The starting design was a 91-residue minibinder set against AlgB, the alginate biosynthesis transcriptional regulatory protein, from the PVC group. All structures and binding effects described here were computed, not measured.

Target sequence: MNDYSNIRVLVVDDEPGIRDSLSAFLDDYGFDAMGCGSTEEARDLMIENTFDVCVVDLRLPGLSGEDLILLASKRFPSQRYIIHTGSISYNLPQELRAIGMRPEHVFHKPVRVLSMLVKRIKELAENPAAQLPLPKLQQAE

Starting binder: FPVKGGPLSPEVKERLREMARILAPGWGDDDVDEYVEHVNSLRLNKEFILLIFRLAVQNPDPESIYKIERVLDRRKRGLPVTPELLRSLNQ

Predicted structure:
Amino acid sequence: MNDYSNIRVLVVDDEPGIRDSLSAFLDDYGFDAMGCGSTEEARDLMIENTFDVCVVDLRLPGLSGEDLILLASKRFPSQRYIIHTGSISYNLPQELRAIGMRPEHVFHKPVRVLSMLVKRIKELAENPAAQLPLPKLQQAE
Amino acid sequence: FPVKGGPLSPEVKERLREMARILAPGWGDDDVDEYVEHVNSLRLNKEFILLIFRLAVQNPDPESIYKIERVLDRRKRGLPVTPELLRSLNQ
């Protein structure tokens, strides 16, 4: 039996079917998962709760998922982010790479092996340094 | 159906590939192959797996793969697969 109840996950997706299905899968694994449908709701929840990992759709009502991540990373520096996108050709913009996001933090809909998403969530929650900006030397590359 | 099963035969894997292409039309061949090997690795009963996929392909939607994954995962872990969850596969 998996016991990830100390890992709090926020799923931000305005499509109720996707949001509910993903949240239910994470709950089945024992995560403390919550879902919401907009950038504004996500920010309200982040003010009231501590989340370890946020799984964020890029296309949201209000601010984009990228904008949400950029704003939230400044205000809630302990949170980590995974993008869950329907865009087949999405590449991380420089602003997201600059806060430490990497290609392995992007999952395209539908995720082929949901246990890989679970694994990534666990890795980020247990080793948040995996999503920190690279040292200055690598930035000068 | 029993819970566990052996490795899936090439014939069953090909049926799963065909259904996966319906459920996730944006996947390339490598994506489909990886997904089918993932399903194979679960070591679940083949008749159950085929039933779940057949239900889902009747009315595919963007979350069909996630619903299947939840059903298969719950079956593997011995958690209930409720009638409501099964019905959700073809809604």

The binder laid its fourth helix across the target, with Y66 among target I18, H84, P110, V111 and L114, and with R70, D73, R74 and R77 along the helical patch around target F25, D28 and Y29. Its second helix and the loop residue W27 met the target loop running from P110 to V113.

## Design 1: Y35H

The binder bearing Y35H was predicted to fall far short of the starting design. Y35, on the second helix, had rested against target R112, and with histidine the binder could not be placed reliably. The smaller ring probably gave the arginine too little support.

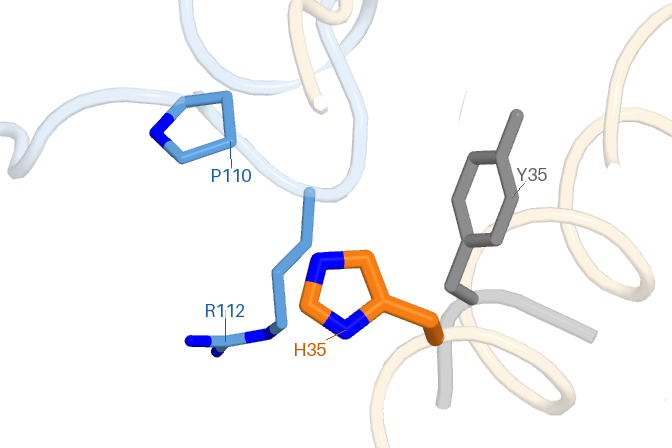
Y35H laid onto the earlier pose near target P110 and R112, with the old side chain gray, the new one orange and target residues blue. Dashes in these pictures mark polar contacts in a single prediction; some don't hold up in repeat predictions, and the text doesn't count them.

## Design 2: R70E

Swapping in R70E left a far weaker predicted binder. On the fourth helix, R70 had lain against target A24 and F25 and formed a salt bridge with D28. No trustworthy pose emerged for the variant, but repulsion between the glutamate and that aspartate seemed a likely cause.

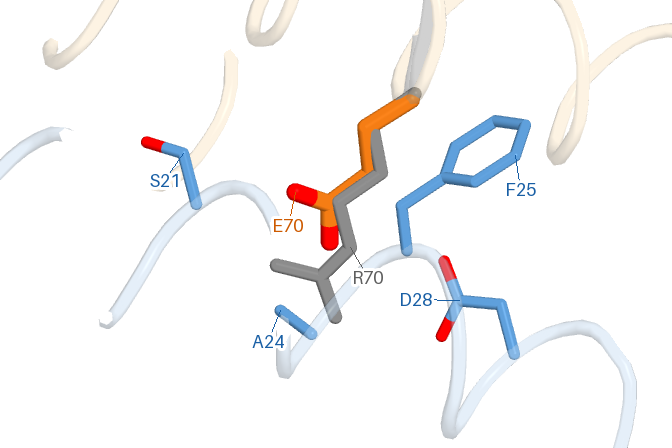
R70E superposed on the earlier pose, with target S21, A24, F25 and D28.

## Design 3: H38R

In the H38R variant, the modelled hold on the target was much weaker. H38, on the second helix, had touched target V113, and the edit left the docking uncertain. A long, charged side chain may have been a poor neighbour for that valine and for target R112.

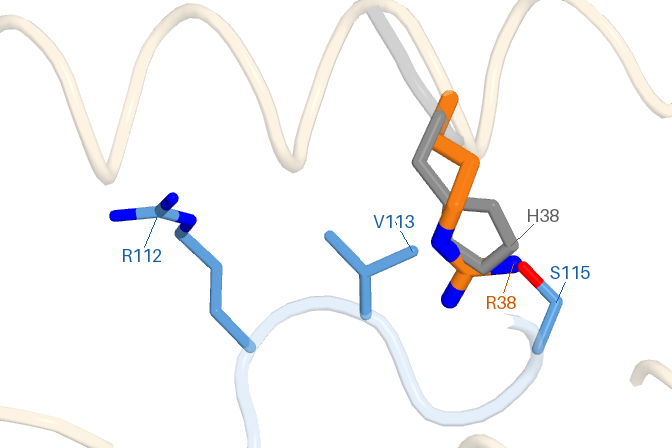
H38R beside target R112, V113 and S115.

## Design 4: I65F

The I65F edit badly undermined the predicted interaction. I65, on the fourth helix, had sat against target P110. The phenylalanine variant had no dependable pose, so crowding by the ring was only an inference. The starting design remained the current lead.

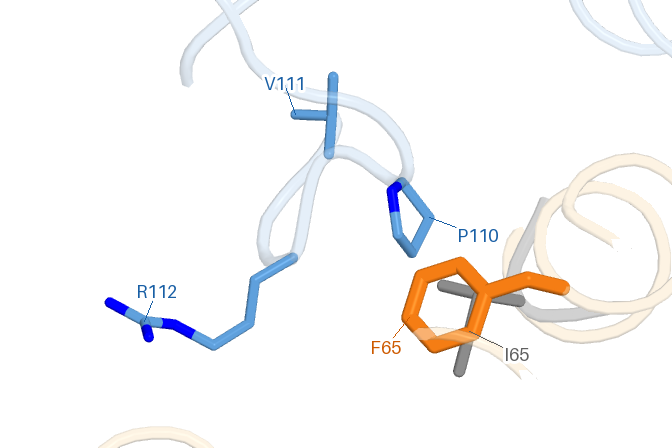
I65F with target P110, V111 and R112.

## Design 5: R15E

With R15E, the binder was predicted to grip the target better, and this design became the current lead. Neither side chain at this first-helix position made a lasting contact with the target. Binder Y66 picked up a contact with target L22, but the contacts did not explain how a remote charge reversal helped.

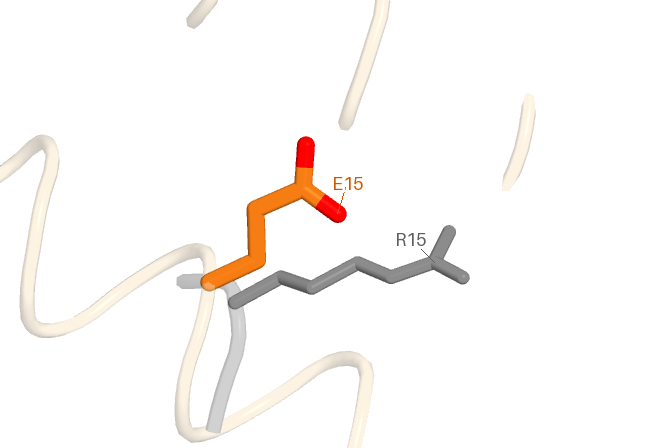
R15E, with no target residue close enough to draw.

## Design 6: Y66S

When Y66S was introduced into the current lead, computed binding weakened sharply. The tyrosine had nestled among target I18, S21, L22, P110 and L114, hydrogen bonding to H84 and the backbone of V111. Serine kept a hydroxyl but presumably lacked the reach and bulk to fill this site, and no convincing pose was found.

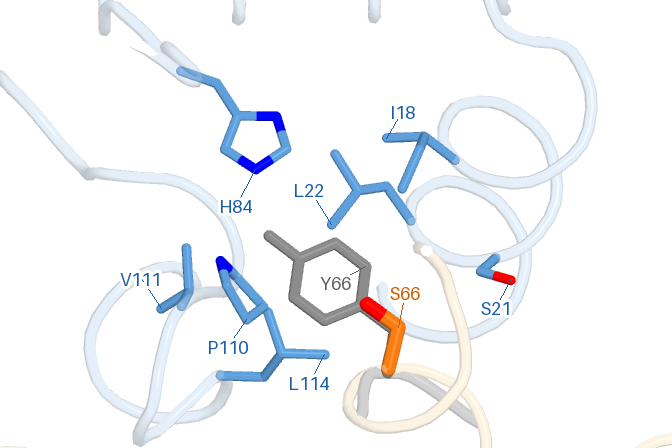
Y66S laid onto the earlier pose among target I18, S21, L22, H84, P110, V111 and L114.

## Design 7: W27Y

The binder bearing W27Y underperformed the current lead in the prediction. Like tryptophan, tyrosine in this loop lay against target P110 and R112, and it added a hydrogen bond to the P110 backbone. The contacts therefore offered no clear reason for the decline.

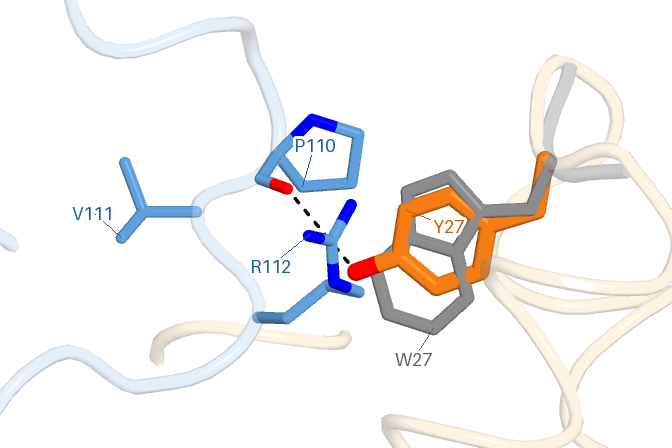
W27Y near target P110, V111 and R112.

## Design 8: I65F

Swapping in I65F, now alongside R15E, again left a far weaker predicted binder. This time the complex could be modelled: phenylalanine still met target P110, while binder E34 lost its packing against target R112. The extra bulk may have disturbed how the second helix sat.

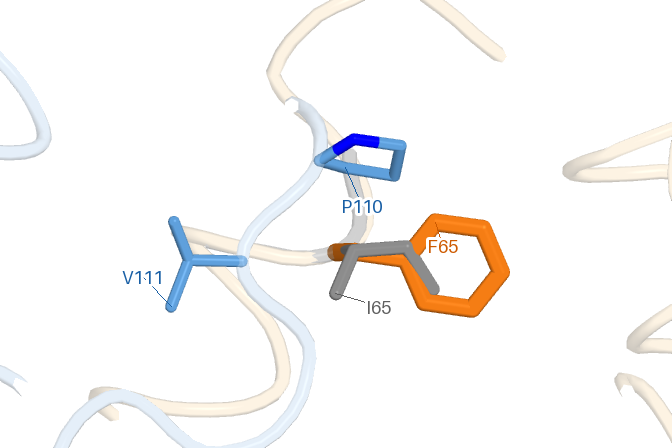
I65F beside target P110 and V111.

## Design 9: P2S

In the P2S variant, the predicted hold on the target was essentially unchanged. Neither proline nor serine, in the loop at the binder's N-terminus, engaged the target consistently, which fitted the neutral result. The edit was not kept.

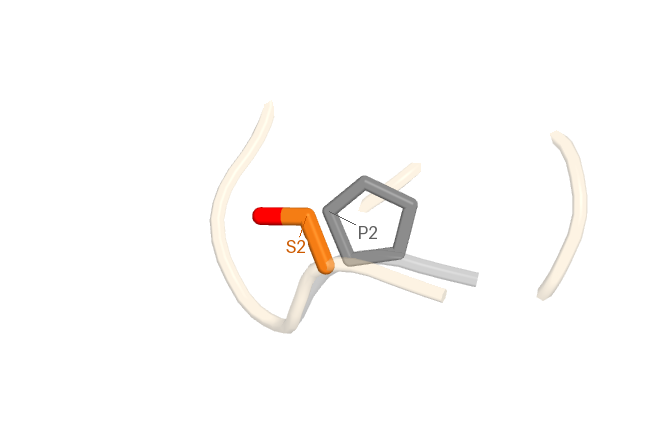
P2S, with no target residue near enough to show.

## Design 10: I65W

Due to I65W, the modelled interaction was severely undermined. Tryptophan stayed on target P110, but binder D31 and E34 no longer packed against target R112, nor binder R70 against target D28. Losses so widely spread suggested that the large ring wedged the surfaces apart.

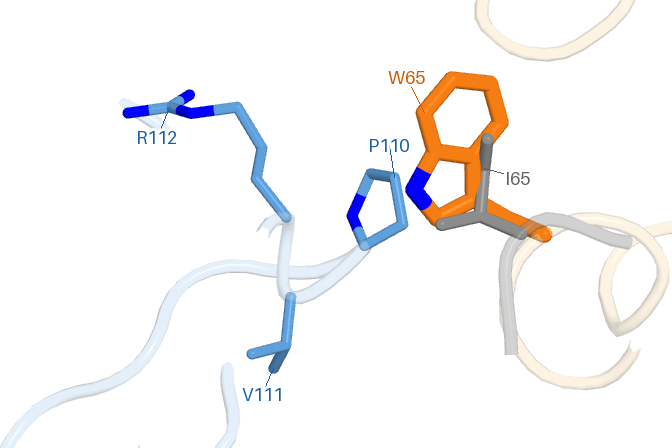
I65W with target P110, V111 and R112.

## Design 11: E69Q

With E69Q, the binder's predicted grip was far better. E69, on the fourth helix, had leaned on target L114 and hydrogen bonded to its backbone. Glutamine preserved those contacts and added hydrogen bonds to the backbone of target V111 and R112.

A charged glutamate can only accept hydrogen bonds, whereas an amide can also donate them to backbone carbonyls, which probably explained the better match to this loop. The edit joined R15E in the current lead.

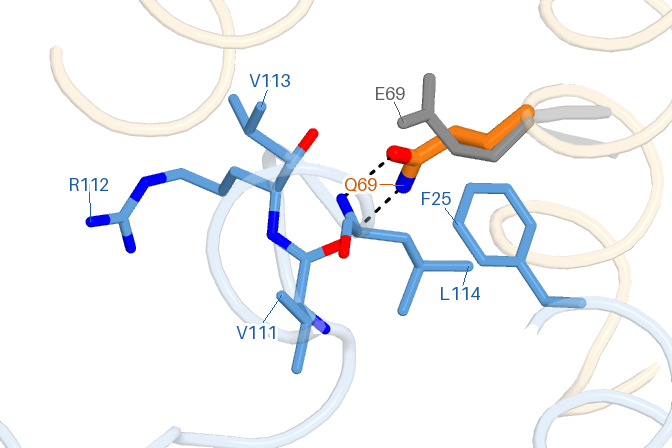
E69Q with target F25, V111, R112, V113 and L114.

## Design 12: Y35H

The binder bearing Y35H was predicted to perform far below the current lead. Histidine only grazed target R112, where tyrosine had packed against it. Binder D31 lost its packing and salt bridge with that arginine, and binder W27 came off target P110, although binder P62 gained contacts with target I18 and P110. The tyrosine appeared to help organize the neighbourhood around the arginine.

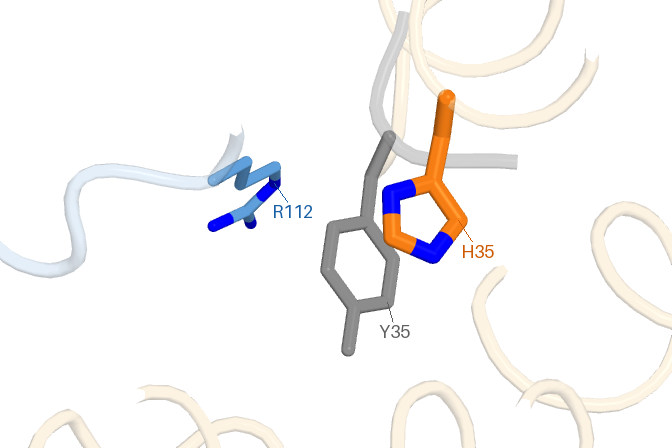
Y35H beside target R112.

## Design 13: I65V

Swapping in I65V left an about equally good predicted binder, and the edit was not carried forward. Valine maintained the contact with target P110. It shares isoleucine's branched shape with one carbon fewer, which apparently sufficed here.

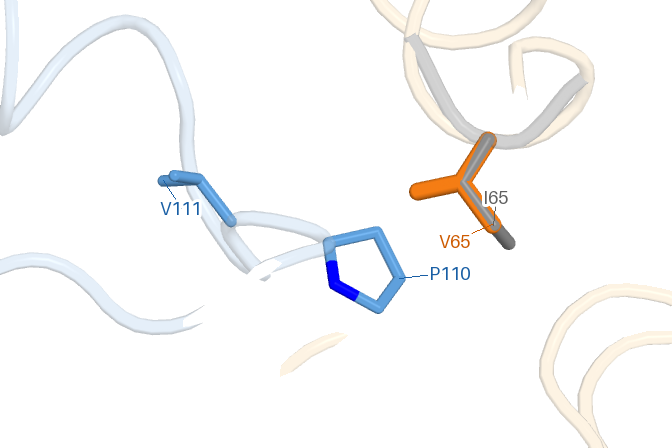
I65V near target P110 and V111.

## Design 14: R70W

In the R70W variant, the computed hold on the target was weaker. Tryptophan still covered target A24, F25 and D28, but a hydrogen bond replaced the salt bridge to D28. Binder Y66 also lost touch with target S21 and L22, and binder D73 lost its hydrogen bond to target Y29. As with R70E, giving up the positive charge may have been costly.

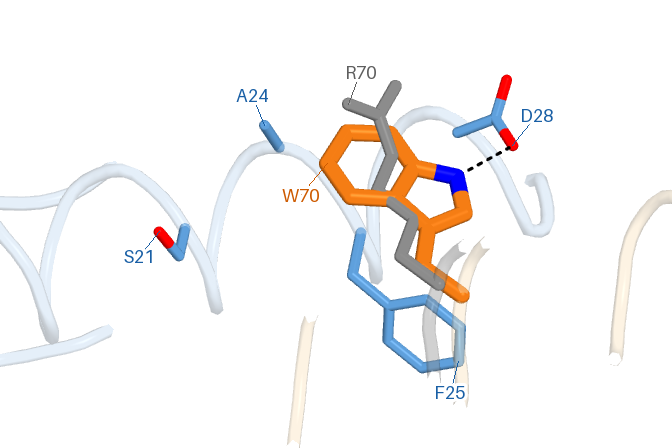
R70W with target S21, A24, F25 and D28.

## Design 15: Y66E

When Y66E was introduced into the current lead, predicted binding fell steeply, and the binder's placement became uncertain. The edit removed the ring that had sat among target I18, P110, V111 and L114, along with the hydroxyl that reached H84. As with serine, lost aromatic packing was a likely cause, perhaps compounded by a charge in a largely nonpolar site.

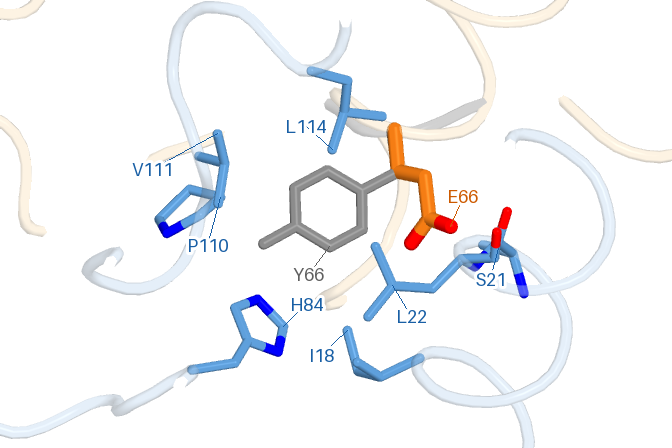
Y66E superposed on the earlier pose among target I18, S21, L22, H84, P110, V111 and L114.

## Design 16: D61K

The D61K edit reinforced the predicted interaction and joined R15E and E69Q in the current lead. Neither residue at this loop position held a steady contact with the target. Next door, binder P62 gained a contact with target I18, while binder Y66 lost one with target S21. The loop may have settled differently, but the contacts left the cause open.

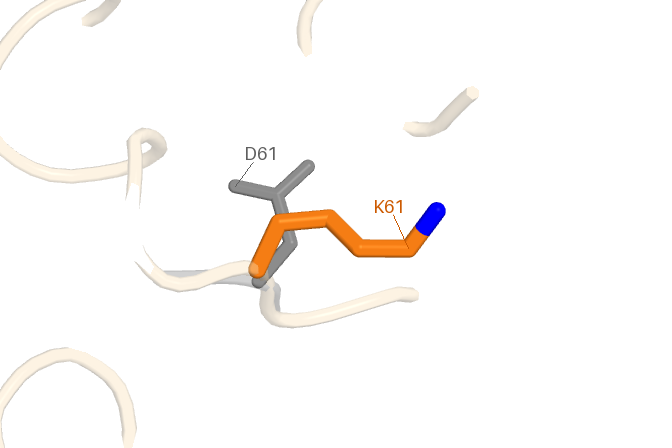
D61K, with no target residue within drawing range.

## Design 17: I65V

With I65V added to the lead carrying D61K, the binder was predicted to grip about the same. Valine again took isoleucine's place against target P110, and binder Y66 regained target S21 without evident benefit. Isoleucine was retained.

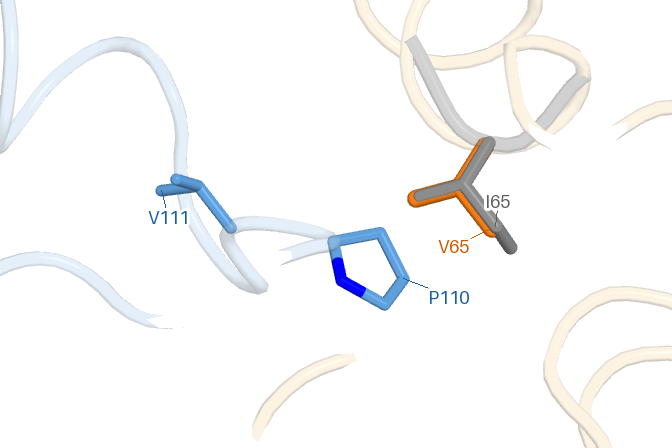
I65V beside target P110 and V111.

## Design 18: W27Y

When W27Y was introduced into the current lead, modelled binding was left essentially unchanged, and tryptophan stayed. By now W27 itself hydrogen bonded to the backbone of target P110, and tyrosine reproduced that bond and the packing against target P110 and R112. The contacts did not reveal why the same edit had cost more in the earlier background.

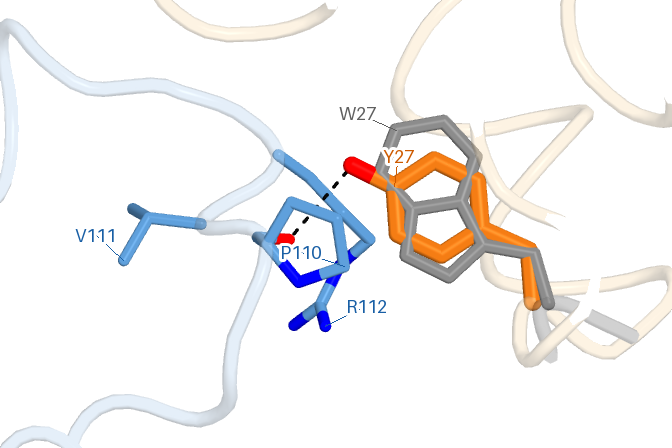
W27Y with target P110, V111 and R112.

## The best design and what the target favored

Design 16, carrying R15E, D61K and E69Q, was the best overall. Its interface was modelled with confidence, and its predicted binding was far better than that of the starting design.

Final binder: FPVKGGPLSPEVKEELREMARILAPGWGDDDVDEYVEHVNSLRLNKEFILLIFRLAVQNPKPESIYKIQRVLDRRKRGLPVTPELLRSLNQ

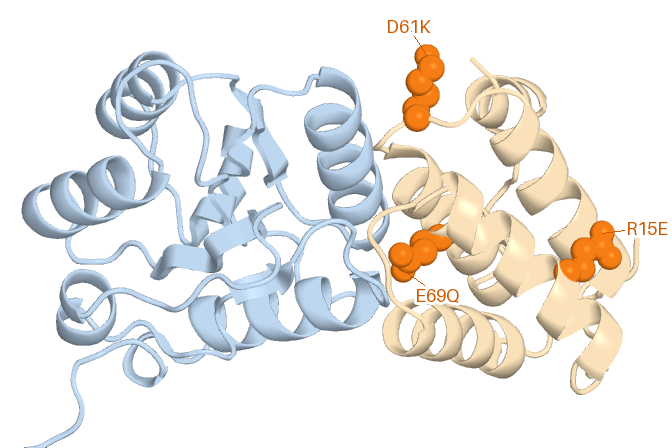
The whole final complex, with the target pale blue, the binder pale orange and the side chains from R15E, D61K and E69Q as orange spheres.

The predictions favored an interface carried by the binder's fourth helix. Position 66 called for tyrosine, whose ring met the nonpolar site around target I18 and P110 while it hydrogen bonded to target H84 and V111. Position 69 did best with glutamine, an amide able to both donate and accept along the target backbone from V111 to L114. Position 70 preferred arginine opposite target D28, and position 65 a compact branched residue, isoleucine or valine, against target P110.

Around target R112, the favored arrangement had binder Y35 against the arginine and salt bridges from binder D31 and E34, though those acids were never varied. Binder position 27 suited an aromatic, with tryptophan more dependable than tyrosine, and histidine was preferred to arginine at binder position 38. Away from the interface, binder E15 and K61 each improved predicted binding for reasons that remained unclear.

The predictions argued against bulky aromatics at binder position 65, serine or glutamate at 66, glutamate or tryptophan at 70, and the smaller histidine ring at 35.